# An antibody Fv against a bacterial MoaF-like domain-containing protein

Our target is a bacterial MoaF-like domain-containing protein: MTEKDRKLILDGKTIDYTYEGGWRFKVLFYNGLAAYQFLGDDGETVSNSNEDIPYNSRIIRDDLYHVVWHEKNIGDLVSLVIDTEKNRIHSAALLDYRGSKPILHFESGDIHDFSDE

We start from this antibody Fv, numbered sequentially along each chain: VH: EVQLQESGPSLVKPSQTLSLTCSVTGDFKFSSILSWIRKFPGNKLEYMGYIDYRDRTYYHPSLKSRISITRDTSKNQYYLQLNSVTTEDTATYYCASSNLKVWGAGTTVTVSS VL: DIVLTQSPATLSVTPGDSVSLSCRASQSVDNYLHWYQQKSHESPRLLIKYASNLNSGIPSRFSGSGSGTDFTLSINSVETEDFGMYFCQQDDDYPATFGGGTKLEIK

Structure prediction before any mutation:
């Protein structure tokens, strides 16, 4: 597996997950990019979305992925560990990092689906 | 399908305020960022600024003293206000999605006495 | 502001020719360089994102290459619908900026 192949290992996959606090996301990976829908506090209604976000990833071991994506223009950085053995995600995100009150979001959640599209 | 459409006056007098609306339909209305761009006569494009989903704004430094970008999520509309216009503000104005992927049709504004 | 310099300003070709358009940045923009087509009376159409990533729905005769400061848009076998203006755009550092454009016209 080449270094380029390692960076693109999530291309063609989707993940649907809910944080323990109730925030739900659906993410698609494609061509080294990510797109997401944020289903807000109710877990059903799309309240925000974005696309064409560069990502980088690695396999830590079988069934364990690490992905990072960077929304450079709004100052958000997301690091997500995807555990397909236990169907869990673990997130560390720095939100609004250029602002006066950046937010560290550090939360785990449950995977509902992680599949090829 | 996602669509954006600009609307507003086609003629504004110098020293007045230019006010434009971008109306959004489809899934794009939930985009993280809405940007405004203008194209001057002679094909020069200028990025004017954006508003994001947290209502944070960025403005081009040359416009910062006279530009305002706002939104009304209940109407799925975004607004551009440019104060104290001169003839040099004559341009076609566009709104565009995150990463400038989808653009509105544009609206031409002439600033003339 | 990061200045993008496009060359040539005008490129006159016959349908079927293969062409390359240049964009040079005043400082590195890594791969945050995008290409647009704009025909008369139309809004810009995104062709290539992140230097080499073909946007969905864009014909495969379009391709992009480069990184850092030097970038190229290539059109293999120009078709009649390809004539118009081409702009590069960077968003590595704000304000995002555009090149001055290359006009692709029929010879």
């Amino acid at each position: 597996m080449t270094e380029k192949d390692r960076k693109l290992i999530l291309d063609g996959k989707t993940i649907d997950y809910t944080y323990e606090g109730g925030w739900r996301f659906k993410v698609l990976f494609y061509n080294g990019l990510a797109a997401y829908q944020f289903l807000g506090d109710d877990g059903e209604t799309v309240s925000n979305s974005n696309e064409d976000i560069p990502y980088n990833s690695r396999i830590i071991r079988d069934d364990l992925y690490h992905v990072v994506w960077h929304e450079k223009n709004i100052g958000d950085l997301v690091s997500l560990v995807i555990d397909t053995e236990k169907n869990r995600i673990h997130s560390a995100a720095l939100l609004d990092y250029r602002g006066s009150k950046p937010i560290l979001h550090f939360e785990s959640g449950d995977i509902h689906d992680f599949s090829d599209e | 399908e996602v669509q954006l459409q600009e609307s507003g006056p086609s003629l504004v007098k110098p020293s007045q305020t230019l006010s434009l609306t971008c109306s959004v339909t489809g899934d794009f209305k939930f985009s993280s960022i809405l940007s405004w761009i203008r194209k001057f006569p002679g094909n020069k494009l200028e990025y004017m600024g954006y508003i994001d989903y947290r209502d944070r704004t960025y403005y081009h430094p040359s416009l910062k003293s006279r530009i305002s970008i706002t939104r009304d999520t209940s109407k799925n509309q975004y607004y551009l206000q440019l104060n104290s216009v001169t003839t040099e503000d004559t341009a076609t104005y566009y709104c565009a999605s995150s990463n400038l992927k989808v653009w509105g049709a544009g609206t031409t504004v002439t600033v003339s006495s | 502001d990061i200045v993008l310099t496009q060359s040539p300003a005008t490129l006159s070709v016959t349908p079927g020719d293969s062409v390359s358009l240049s964009c040079r940045a005043s400082q590195s923009v890594d791969n945050y360089l995008h290409w647009y087509q704009q025909k008369s009376h139309e809004s810009p159409r995104l062709l290539i994102k992140y230097a080499s990533n073909l946007n969905s729905g864009i014909p495969s005769r379009f391709s992009g290459s480069g990184s850092g400061t030097d970038f190229t848009l290539s059109i293999n076998s120009v078709e009649t619908e390809d004539f118009g203006m081409y702009f590069c755009q960077q968003d590595d550092d704000y304000p995002a900026t555009f090149g001055g454009g290359t006009k692709l016209e029929i010879k």

The structures, and whether each change helps or hurts binding, are computed predictions that no measurement has confirmed.

## The target's strand edge and Asp96

We begin with heavy Phe30Gln and light Tyr50Glu, and the pair ranks worse than the starting design, our reference. Heavy Phe30 rests against target Val46 and Ser47 and shares a backbone hydrogen bond with Ser49. Light Tyr50 covers target Leu33, Asp52 and Pro54 and hydrogen-bonds to the Asp52 backbone. Neither replacement holds a steady contact, and hydrogen bonds from heavy Ser32 and Asn99 disappear too. The lost aromatic surface probably matters, though we cannot divide the blame.

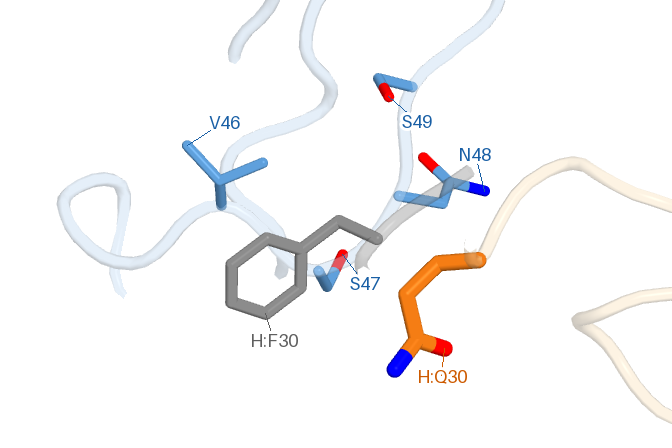
Heavy Phe30Gln beside target Val46 to Ser49, with the old side chain gray, the new one orange and the target's residues blue. Here and below, any dashes link polar atoms that lie close in one sampled model; some don't hold up in repeat predictions, and the text doesn't count them.

Round two pairs heavy Arg56Ser with light Asn31Phe. Predicted affinity is far higher, and this becomes the reference. In heavy CDR-H2, a salt bridge to target Asp96 gives way to a hydrogen bond from the small serine. In light CDR-L1, where asparagine had no stable partner, phenylalanine reaches target Thr2, Glu3, Arg6 and Pro54. Heavy Tyr50 also settles against target Arg98. Either substitution, or both, could be responsible.

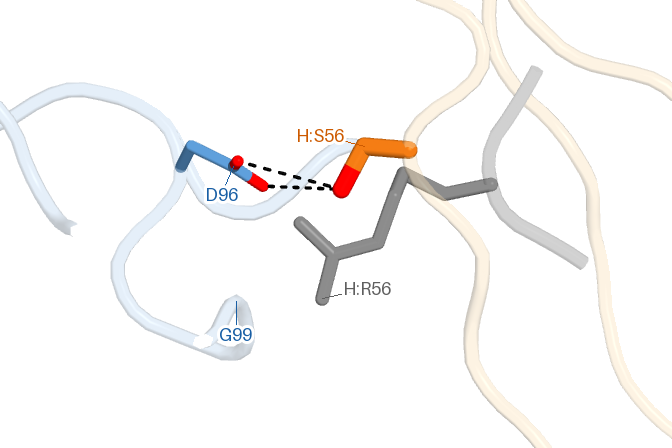
Heavy Arg56Ser with target Asp96 and Gly99.

Now we try heavy Ile33Val with light Phe31Asn, and predicted binding is about the same, so the reference stays. Valine keeps isoleucine's contacts with target Asn73 and Ile74. The light 31 contacts vanish, while light Tyr32 picks up target Pro54. Perhaps the phenylalanine is dispensable, or perhaps valine offsets its loss.

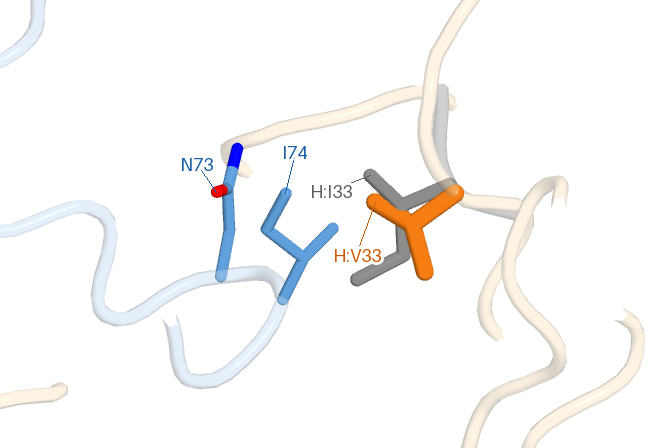
Heavy Ile33Val next to target Asn73 and Ile74.

Heavy Arg54His, on its own, ranks far worse. In the reference, this CDR-H2 arginine forms salt bridges with target Asp76 and Asp96 and hydrogen-bonds to the backbone of Ile74. Histidine, shorter and mostly uncharged, keeps none of that. This acidic patch appears to need both reach and positive charge.

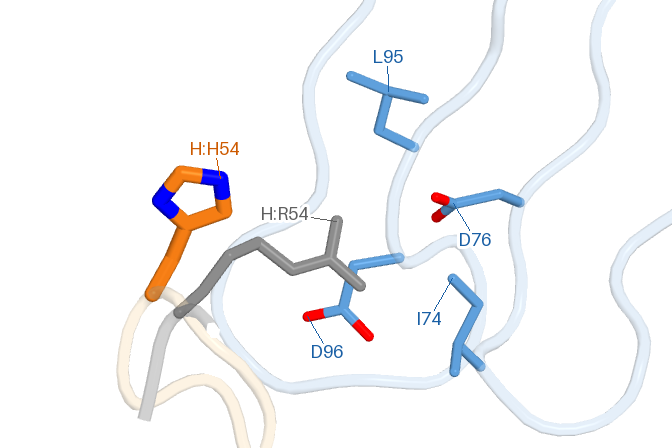
Heavy Arg54His among target Ile74, Asp76, Leu95 and Asp96.

Light Phe31Asp is predicted to impair binding. The ring's contacts with the target's N-terminal residues and Pro54 go, and nothing replaces them. Asparagine lost them too without an overall penalty, albeit alongside another substitution, so the trouble may include placing a negative charge near target Glu3.

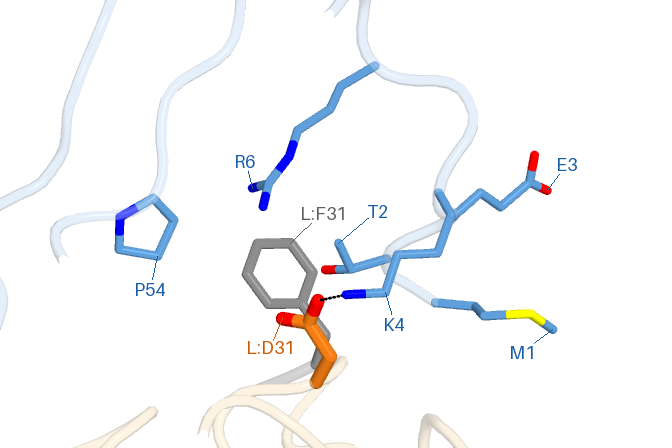
Light Phe31Asp with target Thr2, Glu3, Arg6 and Pro54.

With heavy Asp52Ser and Arg54Gln together, predicted affinity is lower. Serine removes a negative charge that sat close to target Asp96, which might seem helpful. But glutamine gives up the arginine's salt bridges and only grazes target Lys101 and Ile103. Given the histidine result, the missing arginine is the likelier cause.

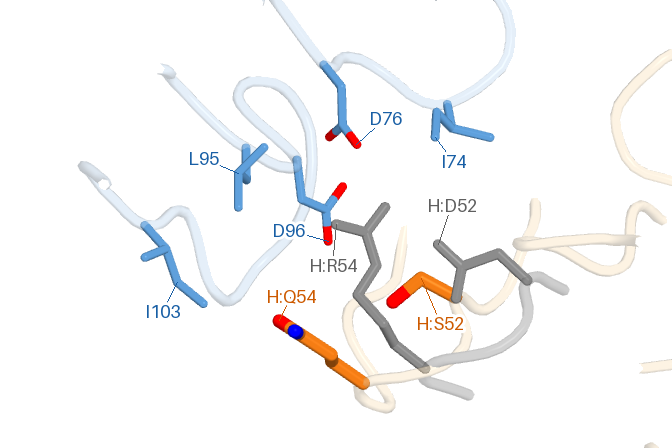
Heavy Arg54Gln and Asp52Ser near target Asp76, Asp96 and Ile103.

## Around the target's N-terminus and Arg98

Light Asp30Ala leaves the ranking essentially unchanged, and we keep the reference. This CDR-L1 aspartate only brushes target Met1 and Thr2, and alanine makes no lasting contact. There seems to be little here to lose.

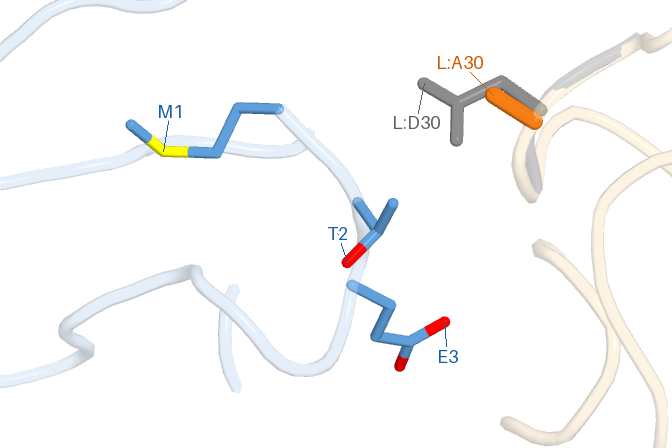
Light Asp30Ala near target Met1, Thr2 and Glu3.

Next comes heavy Tyr58Arg, which ranks level with the reference and is not kept. Both side chains lie against target Arg98, although arginine brings a like charge. Heavy Tyr50 shifts from Arg98 to target Asn73, while heavy Ser56 loses its hydrogen bond and light Tyr94 its Arg98 contact. The gains and losses may simply cancel.

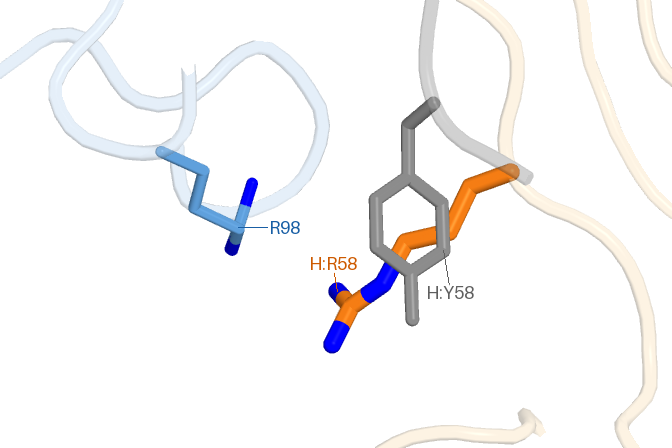
Heavy Tyr58Arg beside target Arg98.

Combining light Asp30Gly with light Asp91Arg lowers predicted affinity. Position 30 still skims target Met1, and position 91, in CDR-L3, still skims target Lys72, so the contacts do not explain the drop. Glycine might loosen its loop, or arginine might be unwelcome near a lysine.

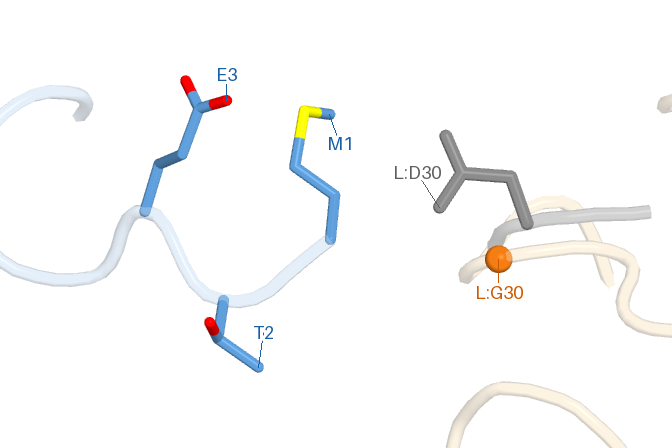
Light Asp30Gly with target Met1, Thr2 and Glu3.

## The target's Asn48 and Lys72

In round ten we make heavy Ser32Lys and light Phe31Trp, and the design ranks worse. The CDR-H1 serine hydrogen-bonds to target Asn48 and the Ser49 backbone. Lysine bonds to target Tyr36 instead, and heavy Tyr53 loses contact with Asn48. Tryptophan keeps most of phenylalanine's partners. I suspect the long lysine disturbs the fit along the strand, but neither substitution is tested alone.

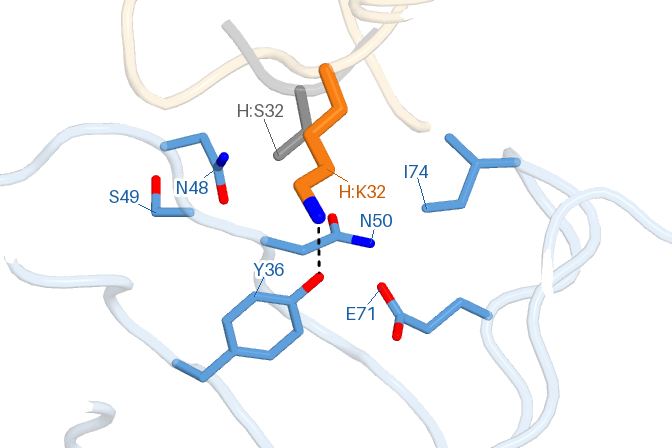
Heavy Ser32Lys among target Tyr36, Asn48, Ser49 and Ile74.

Heavy Tyr53Asp with light Tyr32Phe is predicted to impair binding. Aspartate trades the ring's contact with target Asn48 for a hydrogen bond, while heavy Ser32 loses its bonds to Asn48 and the Ser49 backbone. Light Phe32 still lies against target Lys72. The visible disruption is on the heavy side, though that does not clear the phenylalanine.

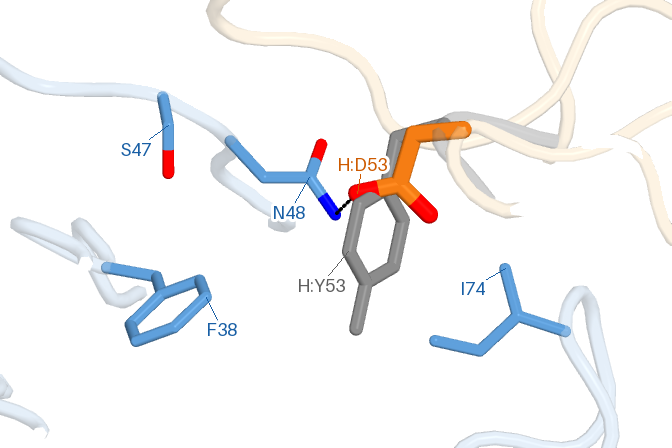
Heavy Tyr53Asp with target Phe38, Ser47, Asn48 and Ile74.

When we pair heavy Lys101Asn with light Tyr32Glu, predicted affinity falls. Glutamate gains a salt bridge to target Lys72, but the CDR-H3 lysine's bridges to target Glu51 and Asp52 are gone, with asparagine hardly reaching Glu51. The new charge pair evidently does not make up for what the two substitutions remove.

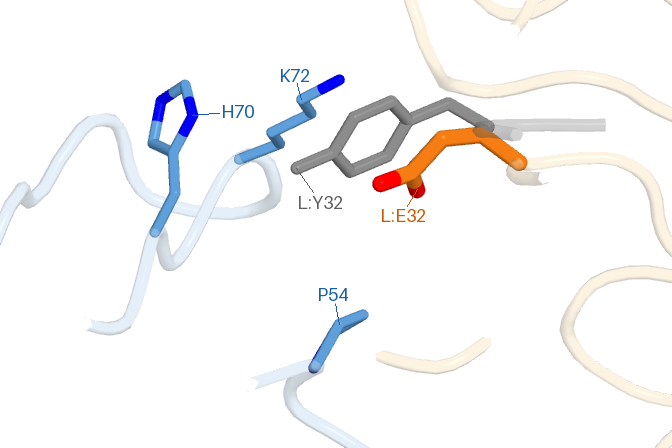
Light Tyr32Glu near target Pro54, His70 and Lys72.

Heavy Asn99Ala plus light Tyr32Phe ranks worse. Alanine, in CDR-H3, retains only a trace of asparagine's contact with target Asn73, and phenylalanine again stays against Lys72. The cost could come from that thinner contact or from the missing tyrosine hydroxyl.

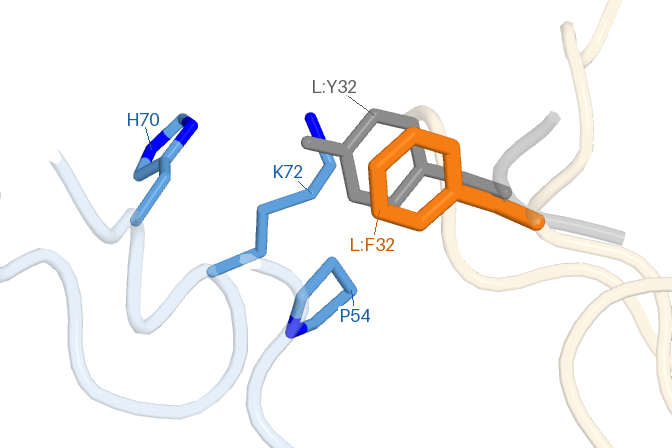
Light Tyr32Phe with target Pro54, His70 and Lys72.

For heavy Lys101Arg with light Tyr32Gly, predicted affinity is lower. Arginine preserves the charge, yet it loses the salt bridges and only grazes target Glu51 and Asp52. Glycine abandons Lys72 altogether. New contacts from heavy Tyr50 and light Tyr94 to target Asn73 do not compensate. Notice that keeping a charge need not keep its geometry.

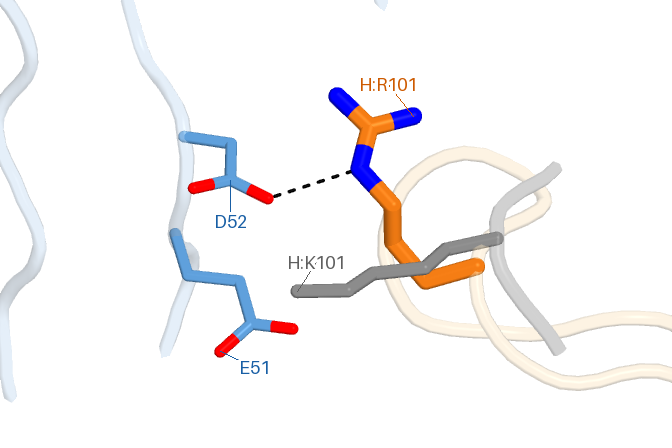
Heavy Lys101Arg facing target Glu51 and Asp52.

## The target's Asn73 loop and its surroundings

Heavy Ile33Ala is predicted to improve binding, and it joins the reference. Isoleucine sits against target Asn73 and Ile74, which alanine scarcely reaches, and heavy Ser32 loses its bond to Asn48. But heavy Ser98, in CDR-H3, now meets Asn73 and hydrogen-bonds to it. My reading is that less bulk lets this polar target residue find a polar partner.

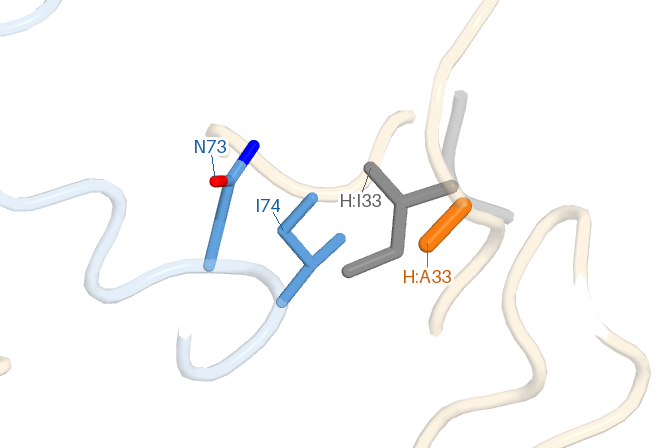
Heavy Ile33Ala beside target Asn73 and Ile74.

Against this reference, heavy Arg54Tyr with light Tyr32Phe ranks worse. Tyrosine keeps none of arginine's links to target Ile74, Asp76 and Asp96, which fits the need for positive charge there. Phenylalanine keeps its Lys72 contact, but every design carrying it has ranked worse, so it may share the blame.

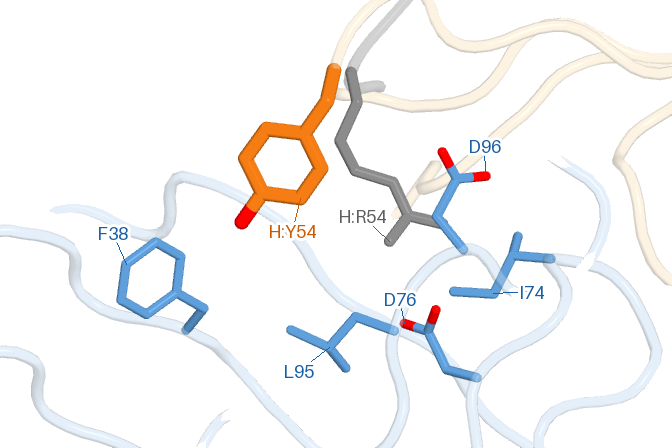
Heavy Arg54Tyr among target Ile74, Asp76, Leu95 and Asp96.

Heavy Ser31Asn and light Tyr94Trp make no clear difference to predicted binding, and the reference stands. Heavy 31 remains at the fringe of target Asn48 and Ser49. In CDR-L3, tryptophan keeps the contact with target Arg98 but lets go of Lys72. The larger ring brings no evident advantage.

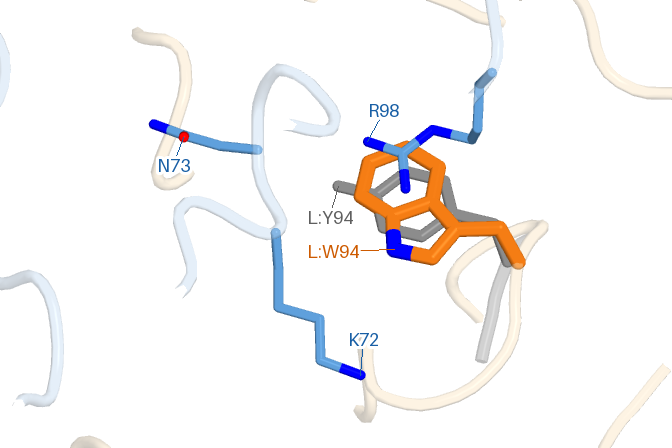
Light Tyr94Trp with target Lys72, Asn73 and Arg98.

With heavy Ala33Met, predicted affinity is lower. Methionine restores direct contact with target Asn73 and Ile74, but heavy Ser98 no longer fits snugly against Asn73. As with isoleucine, bulk here seems to compete with a more useful interaction.

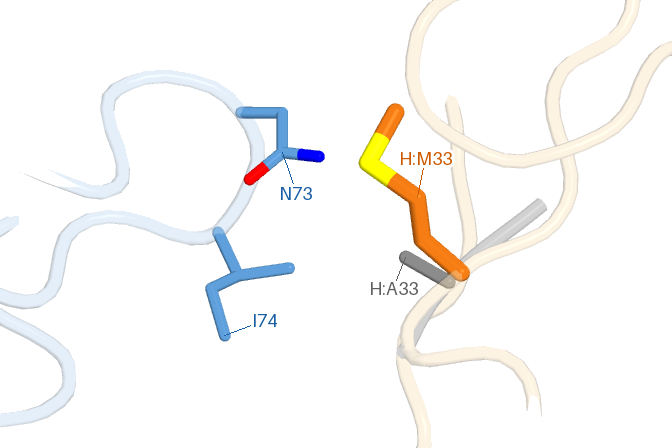
Heavy Ala33Met next to target Asn73 and Ile74.

## The whole interface

The best design is the reference from round fifteen, carrying heavy Ile33Ala, heavy Arg56Ser and light Asn31Phe. It ranks far better than the start, and its interface is predicted with confidence.

Here is its sequence: VH: EVQLQESGPSLVKPSQTLSLTCSVTGDFKFSSALSWIRKFPGNKLEYMGYIDYRDSTYYHPSLKSRISITRDTSKNQYYLQLNSVTTEDTATYYCASSNLKVWGAGTTVTVSS VL: DIVLTQSPATLSVTPGDSVSLSCRASQSVDFYLHWYQQKSHESPRLLIKYASNLNSGIPSRFSGSGSGTDFTLSINSVETEDFGMYFCQQDDDYPATFGGGTKLEIK

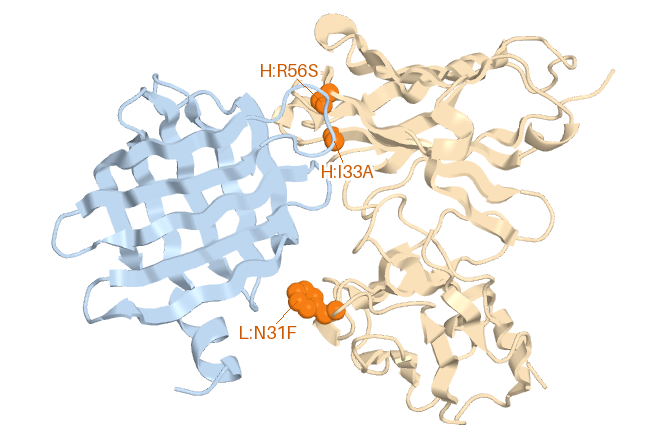
The final complex, with the target pale blue, the binder pale orange and the side chains that differ from the start as orange spheres.

So what does this target want? The predictions most clearly favor arginine at heavy 54, bridging target Asp76 and Asp96, and alanine at heavy 33, apparently leaving room for heavy Ser98 to meet target Asn73. They also favor serine at heavy 56 together with phenylalanine at light 31, although the credit between them is unresolved.

With less certainty, since the evidence comes from paired substitutions, they favor lysine at heavy 101 for target Glu51 and Asp52, a small serine at heavy 32 along the strand, and asparagine at heavy 99. Aromatic rings are preferred at heavy 30 and 53, near target Val46 and Asn48, and at light 32 and 50, near target Lys72 and Pro54. Light Lys49 and Asp92 form salt bridges with target Asp52 and Lys72 but are never varied. Light 30 tolerates alanine, and heavy 58 tolerates arginine.

The predictions argue against removing the charge at heavy 54, adding bulk at heavy 33 or putting aspartate at light 31. And they caution against judging a substitution by its own contacts, because a side chain that touches less can let its neighbors fit better.